# Designing a minibinder for an AlpA family regulator

A phenylalanine presents its aromatic ring from a loop of the target, an AlpA family transcriptional regulator from Actinomycetes. The site around it also takes in the target's N-terminal residues. The binder is a helical protein of 80 residues.

Target sequence: MSRHLMGAGEIAKRLGLSRQRVQQLAERDDWPEPFDELAMGRVWLISDIEAWIQRQRIEQRSGEPPPET

Starting binder: SRAERAARAESARLVRMAHEILTETPFKSIEEFEKKYQAILRYARRQAKKVPGIDPEELEREIKEGYLEAKKLAEARLAQ

A model of the two together, with the target as the first chain:
């Protein structure tokens, strides 16, 4: 198992979503670019996916003023 | 400036990412190692286009330097 990469199935498990929903997310402009495209599908850096997740959490909160610290 | 710091940070991130993948992946062959290097270059080029101020020739030169060092390690491991 790659220590740096994840495919759509691994991302789906990470997000608690279907693979179809992940494919829809992957078409958004804010989704990370794939690291590579393999015969079995696209792969992404785990660090890019985790950064995207963290940005979604922050953006959901950014409808309110940011807290101190 | 902020733009210059962002460009340096992104370039450093890309160089570090390349080094980690090329040294921490258990490649089964030099062909697999070379394919991963090419994938890294493609990815780095795409990311560099998004960030003004990154010199793509300098970035690729730094990645290539790391690749040449990592290749010696990969060759030694495969020769065992």
């Amino acid at each position: 198992m790659s220590r740096h990469l994840m495919g759509a199935g691994e991302i789906a498990k990470r997000l608690g979503l279907s693979r179809q929903r992940v494919q829809q997310l992957a078409e958004r402009d804010d989704w990370p670019e794939p690291f590579d495209e393999l015969a079995m599908g696209r792969v992404w850096l785990i660090s890019d996916i985790e950064a995207w997740i963290q940005r979604q959490r922050i953006e959901q909160r950014s409808g309110e003023p940011p807290p101190e610290t | 400036s902020r733009a210059e710091r962002a460009a340096r940070a992104e370039s450093a991130r890309l160089v570090r990412m390349a080094h980690e993948i090329l040294t921490e992946t258990p490649f089964k062959s030099i062909e697999e190692f070379e394919k991963k290097y090419q994938a890294i270059l493609r990815y780095a080029r795409r990311q560099a286009k998004k960030v003004p101020g990154i010199d793509p020739e300098e970035l690729e030169r730094e990645i290539k330097e790391g690749y040449l060092e990592a290749k010696k390690l990969a060759e030694a491991r495969l020769a065992q």

All structures and outcomes here are computed rather than measured, with each substitution's effect inferred from a model of the complex. Each candidate is made from the best design so far, the incumbent, and compared with it. Substitutions always refer to the binder.

## 1. K35R/K36M

What does K35R/K36M, in helix 2, do to the starting design?

Predicted affinity increases, and this candidate becomes the incumbent. K36 lies against target F35, while M36 reaches both F35 and target L5. An uncharged, flexible side chain plausibly suits that hydrophobic pair better. Binder position 35 has no lasting target contact either way, but the two substitutions are not tested separately.

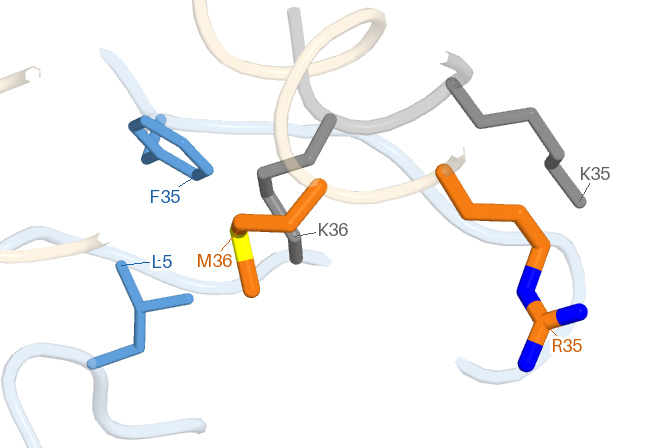
K35R/K36M near target L5 and F35, with old side chains gray, new ones orange and target residues blue. In every panel, a dashed line is a polar contact in that particular model; the discussion ignores those that don't recur across predictions.

## 2. E20D/R42P

How does E20D in helix 1 fare together with R42P in helix 2?

The pair comes out behind in the prediction. E20 only grazes target H4, whereas D20 makes a backbone hydrogen bond with it. P42, however, gives up R42's salt bridge to target D36. Proline also lacks the amide hydrogen a helix relies on, making it the likelier culprit.

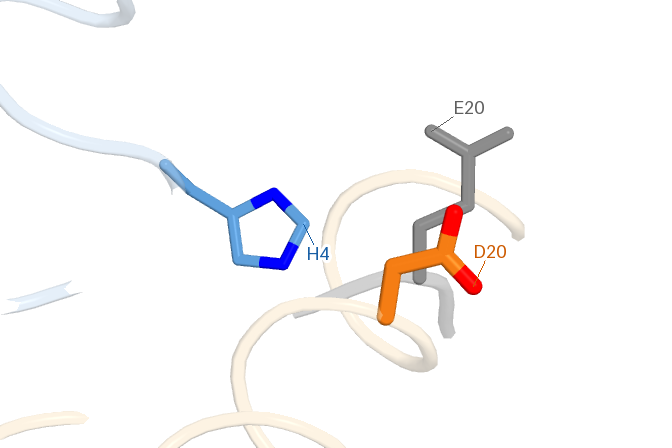
E20D beside target H4.

## 3. E24D

What happens when E24D shortens an acidic side chain in helix 1?

Predicted affinity is essentially unchanged, so the incumbent stays. Like glutamate, aspartate rests against target H4 and hydrogen-bonds to it. The carboxylate apparently serves at either length.

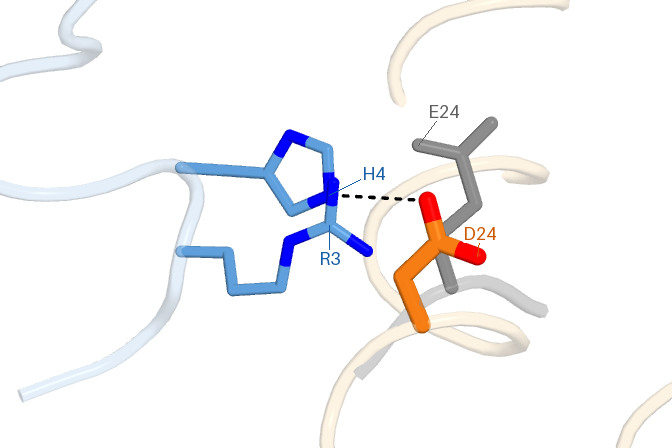
E24D with target R3 and H4.

## 4. E20R/E24I

What follows when E20R/E24I replaces two acids in helix 1?

Predicted affinity decreases. R20 settles against target H4, but I24 touches target R3 instead of H4, and the hydrogen bond is gone. Binder I21 also loses target F35. Removing two negative charges and adding a positive one may be unfavorable so near the target's arginine.

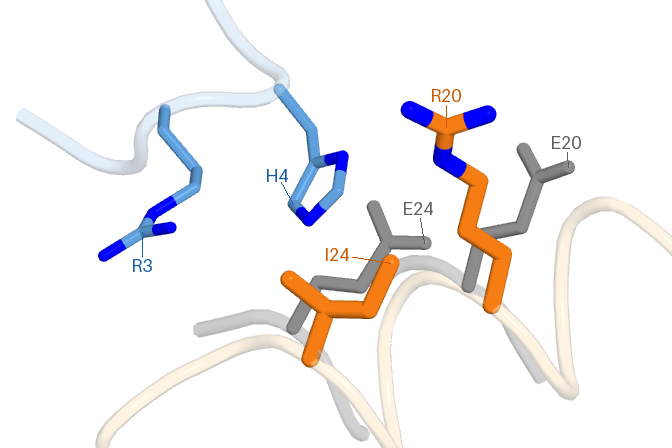
E20R/E24I with target R3 and H4.

## 5. I21Q/E24L

How does I21Q/E24L, which makes one helix 1 position polar and another hydrophobic, compare?

It falls behind the incumbent in the prediction. Q21 keeps contact with target H4 and hydrogen-bonds to target S2, but loses isoleucine's contact with target F35. L24 touches H4 without a hydrogen bond. Either loss could matter, and a new contact between binder M17 and F35 evidently does not compensate.

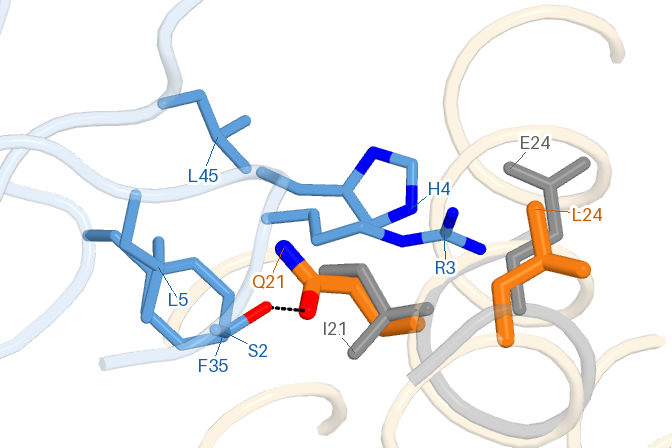
I21Q/E24L among target S2, R3, H4, L5, F35 and L45.

## 6. E20D/A39T

What does E20D do when paired with A39T in helix 2?

The prediction puts this candidate ahead, and both substitutions are carried forward. D20 just brushes target H4, as E20 does, and T39 meets the same target residues as alanine, F35 and D36. Threonine may fill that space better, but these contacts do not establish which substitution helps. D20's presence in an improved design adds to the suspicion on proline in candidate 2.

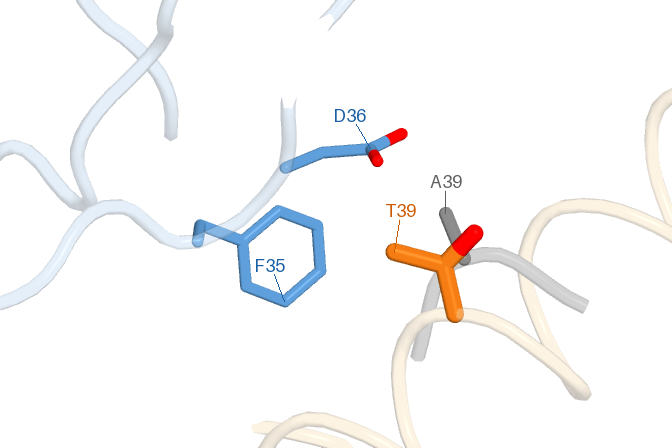
A39T with target F35 and D36.

## 7. Y43Q/R46K

What is the effect of Y43Q/R46K on successive turns of helix 2?

Predicted affinity drops. Q43 retains target F35 but loses tyrosine's contact with target L45 and its hydrogen bond to target D48. K46 keeps neither arginine's salt bridge to target E33 nor its hydrogen bonds to the backbone of target P34 and F35. The ring and the guanidinium may both contribute.

The binder also shifts. Its M17 moves from target L45 to H4, and its D20 forms a salt bridge with target R3. The salt bridge from binder R13 to D48 and the hydrogen bond from binder E24 to H4 both break.

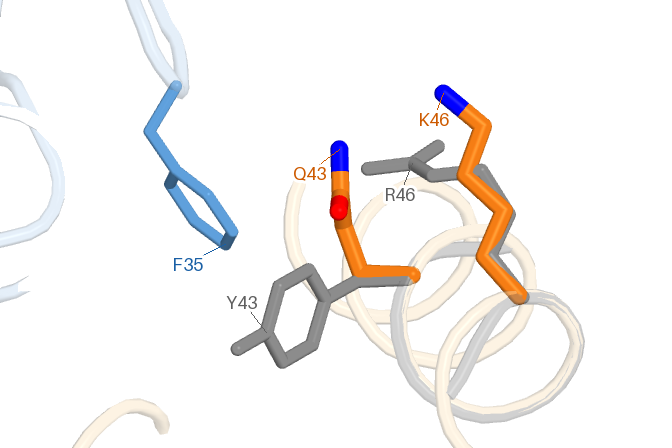
Y43Q/R46K near target F35, with the old binder laid onto the new pose.

## 8. E24I

What does E24I do on its own?

Predicted affinity decreases sharply. Isoleucine still lies against target H4 but cannot hydrogen-bond to it. Since aspartate is tolerated here, polar character seems more important than exact length. This also implicates position 24 in the results for candidates 4 and 5.

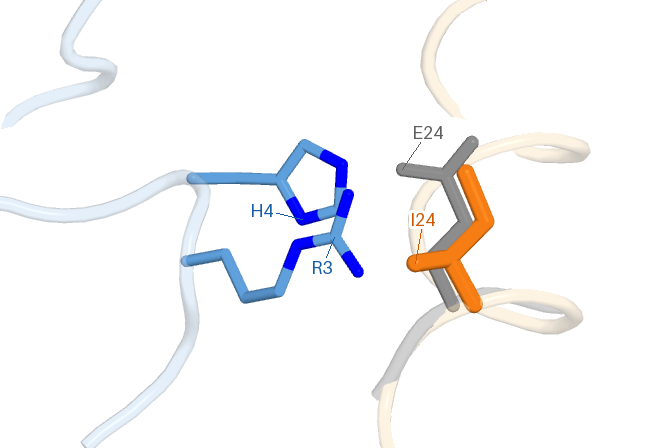
E24I with target R3 and H4.

## 9. R13K/E31D

How does the model treat R13K in helix 1 with E31D in helix 2, both of which conserve charge?

The candidate comes out behind. K13 fails to maintain R13's salt bridge with target D48, while neither residue at binder position 31 engages the target consistently. The lost bridge is the likelier cause, perhaps because lysine lacks arginine's reach and multiple hydrogen-bond donors.

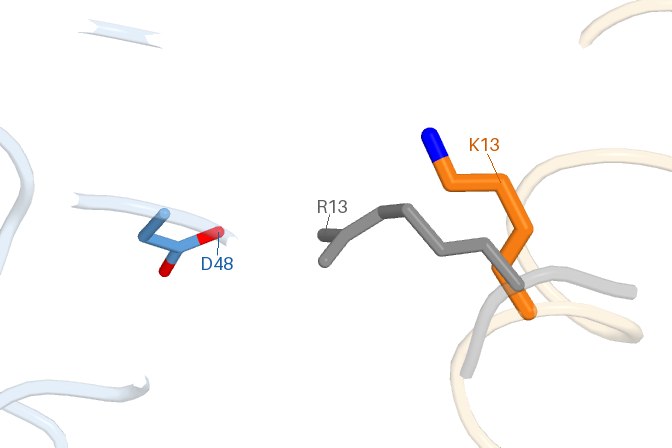
R13K with target D48.

## 10. D20L/E24Q

What comes of making two helix 1 acids neutral with D20L/E24Q?

Predicted affinity goes down. Q24 preserves both the contact and the hydrogen bond with target H4, L20 adds a backbone hydrogen bond with H4, and binder T25 gains one to target S2. These contacts do not explain the decline. Negative charge near target R3 may matter, though the two positions cannot be separated here.

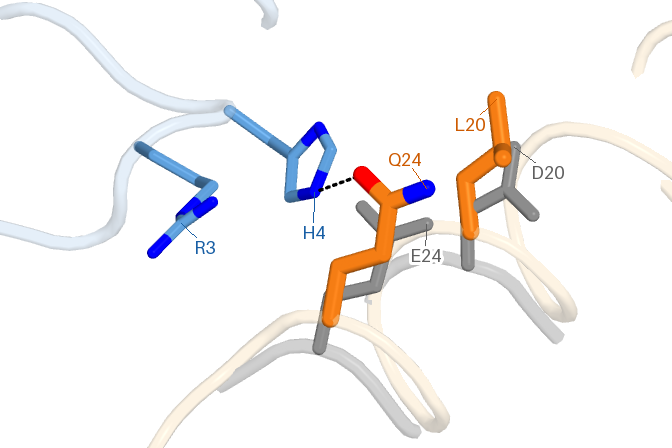
D20L/E24Q with target R3 and H4.

## 11. T25L

What happens with T25L, in the loop after helix 1?

Predicted affinity rises, making this the new incumbent. Threonine scarcely reaches target H4, whereas leucine nestles among target M1, S2, L5 and L38, a largely hydrophobic group that probably suits it.

The binder shifts, with the same exchanges as in candidate 7: M17 moves from target L45 to H4, D20 pairs with target R3, and the links from R13 to target D48 and from E24 to H4 lose their salt bridge and hydrogen bond, respectively. Because candidate 7 trails in the prediction, leucine's own contacts are a more likely explanation than the shift alone.

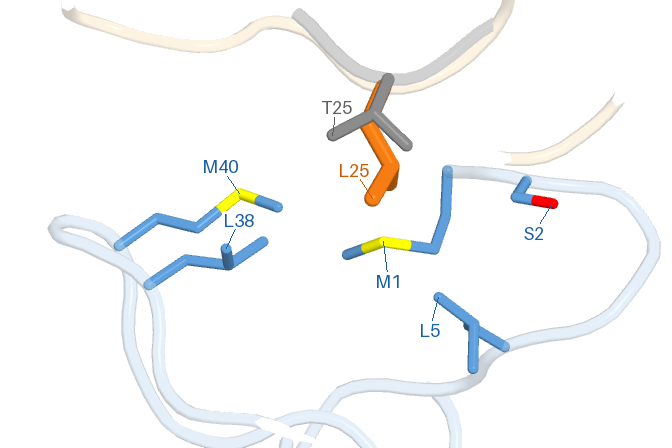
T25L among target M1, S2, L5, L38 and M40, with the old binder laid onto the new pose.

## 12. I40M

How does I40M, exchanging one hydrophobic residue for another in helix 2, turn out?

It comes out behind in the prediction. Both side chains touch target F35, but binder E24 loses its close contact with target R3, and binder L25 with target S2. The branched, more rigid isoleucine may seat the binder more precisely.

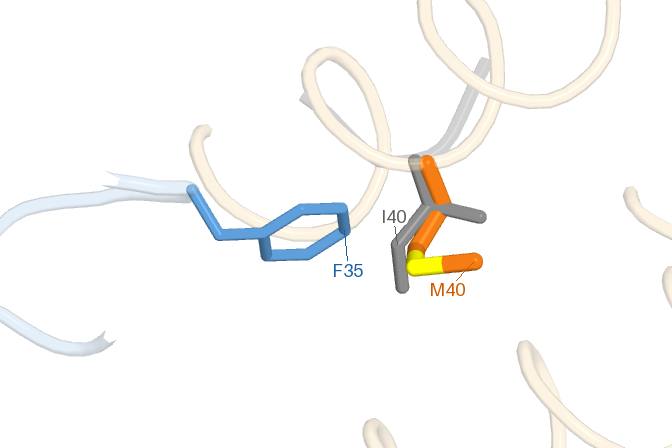
I40M beside target F35.

## 13. E32Q/Y43F

What results from E32Q/Y43F in helix 2?

Predicted affinity falls steeply. F43 keeps tyrosine's contacts with target F35 and L45. E32, however, lies along target L38 and hydrogen-bonds to the backbone of target A39, while Q32 hardly reaches either. Binder K28 loses A39 too. This points toward E32Q, although a role for the tyrosine hydroxyl is not excluded.

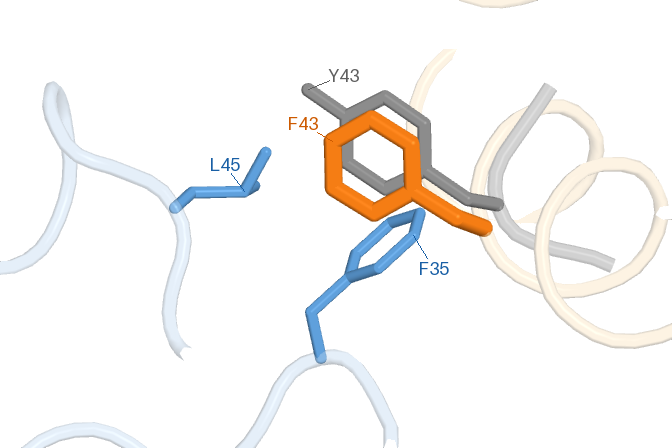
Y43F with target F35 and L45.

## 14. L22F/I40M

What does L22F in helix 1 do in combination with I40M?

The candidate finishes far behind in the prediction. Binder position 22 has no persistent target contact with either residue, and binder M40 now only skims target F35. The decline exceeds that of I40M alone, so the bulky phenylalanine may disturb the binder's own packing.

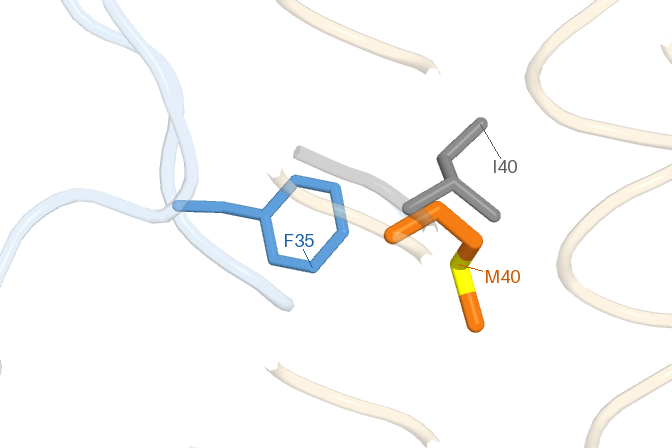
I40M near target F35.

## 15. K28T

What does K28T change in the loop before helix 2?

Predicted affinity holds about level, and the incumbent remains. Threonine touches target A39, as lysine does, suggesting that this contact needs neither length nor positive charge.

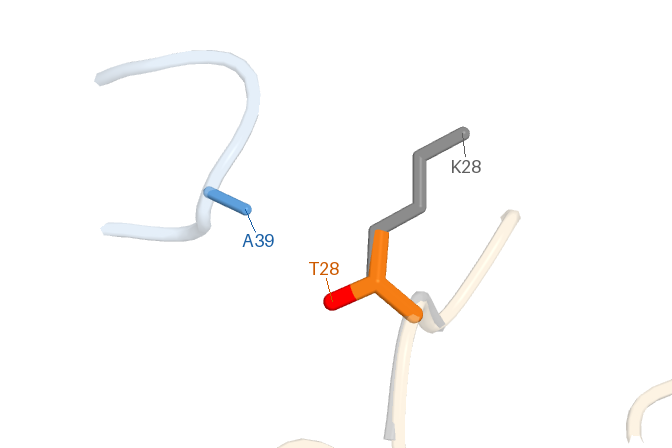
K28T beside target A39.

## 16. E31A

What is the consequence of E31A in helix 2?

The prediction is about even, and the substitution is not kept. Neither side chain engages the target consistently, and binder L25 loses target L5 at no evident cost. This tolerance is consistent with R13K causing the decline in candidate 9.

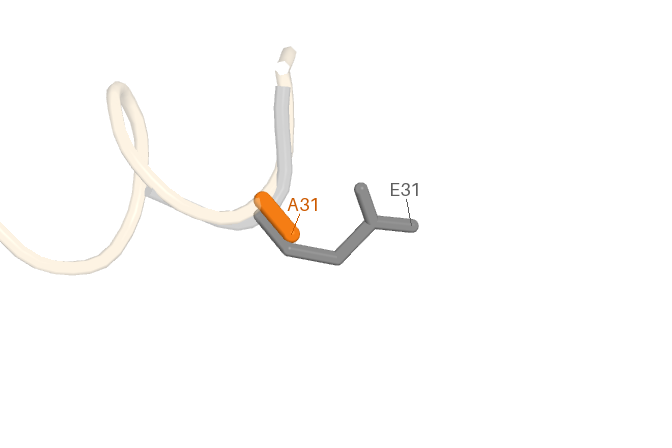
E31A, with no target residue close enough to be drawn.

## 17. G66P

How does G66P, in helix 3, affect the design?

There is a large decrease in predicted affinity. Neither residue has a regular target contact, yet the binder shifts. Its R13, M17 and E24 regain their earlier interactions, while M17 leaves target H4 and D20 leaves target R3. Proline probably distorts helix 3 and thereby alters the binding face.

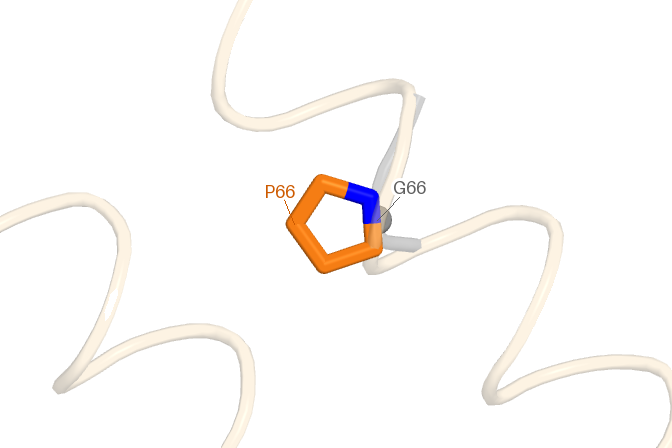
G66P, with the old binder laid onto the new pose and no target residue close enough to be drawn.

## 18. M36F/E62K

What happens with M36F in helix 2 and E62K in helix 3?

Predicted affinity decreases. F36 keeps methionine's contacts with target F35 and D36 and adds target E37, L38 and V43, while binder F27 gains L38. Binder position 62 stays off the interface. The added contacts do not account for the outcome: the ring may fit awkwardly, or the charge reversal may unsettle the binder.

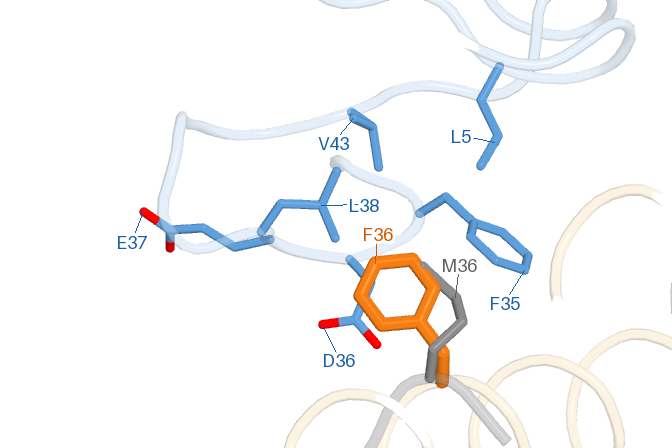
M36F among target L5, F35, D36, E37, L38 and V43.

## What the target wants from a binder

The best design is candidate 11, which carries E20D/T25L/K35R/K36M/A39T. It comes out far ahead of the starting design in the prediction, with a confidently modelled interface.

Final binder: SRAERAARAESARLVRMAHDILTELPFKSIEEFERMYQTILRYARRQAKKVPGIDPEELEREIKEGYLEAKKLAEARLAQ

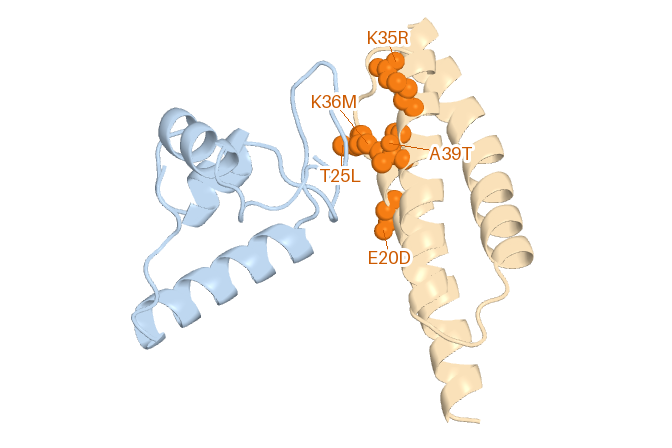
The final complex, with the target pale blue, the binder pale orange and side chains that differ from the start as orange spheres.

The predictions favor a mostly hydrophobic surround for target F35, supplied by binder I21, M36, T39, I40 and Y43, with T39 also hydrogen-bonding to target D36. Isoleucine is preferred to methionine at binder position 40. Leucine at position 25, the only gain traced to a single substitution, reaches target M1, S2, L5 and L38.

Beside the target's N-terminus, the predictions favor acids at binder positions 20 and 24. In the final model both form salt bridges with target R3, while D20 hydrogen-bonds to target H4 and E24 to target S2 and the R3 backbone. Binder E32 appears worth keeping for its hydrogen bond to the backbone of target A39. Binder positions 28 and 31 tolerate smaller side chains.

The predictions argue against a hydrophobic residue at binder position 24, proline within the helices and, less certainly, extra bulk at position 22. Candidates that replace R13 or R46 with lysine also trail, though both carry a second substitution and precede the final pose. Neither a conservative swap nor a gain in contacts guarantees that predicted affinity will hold.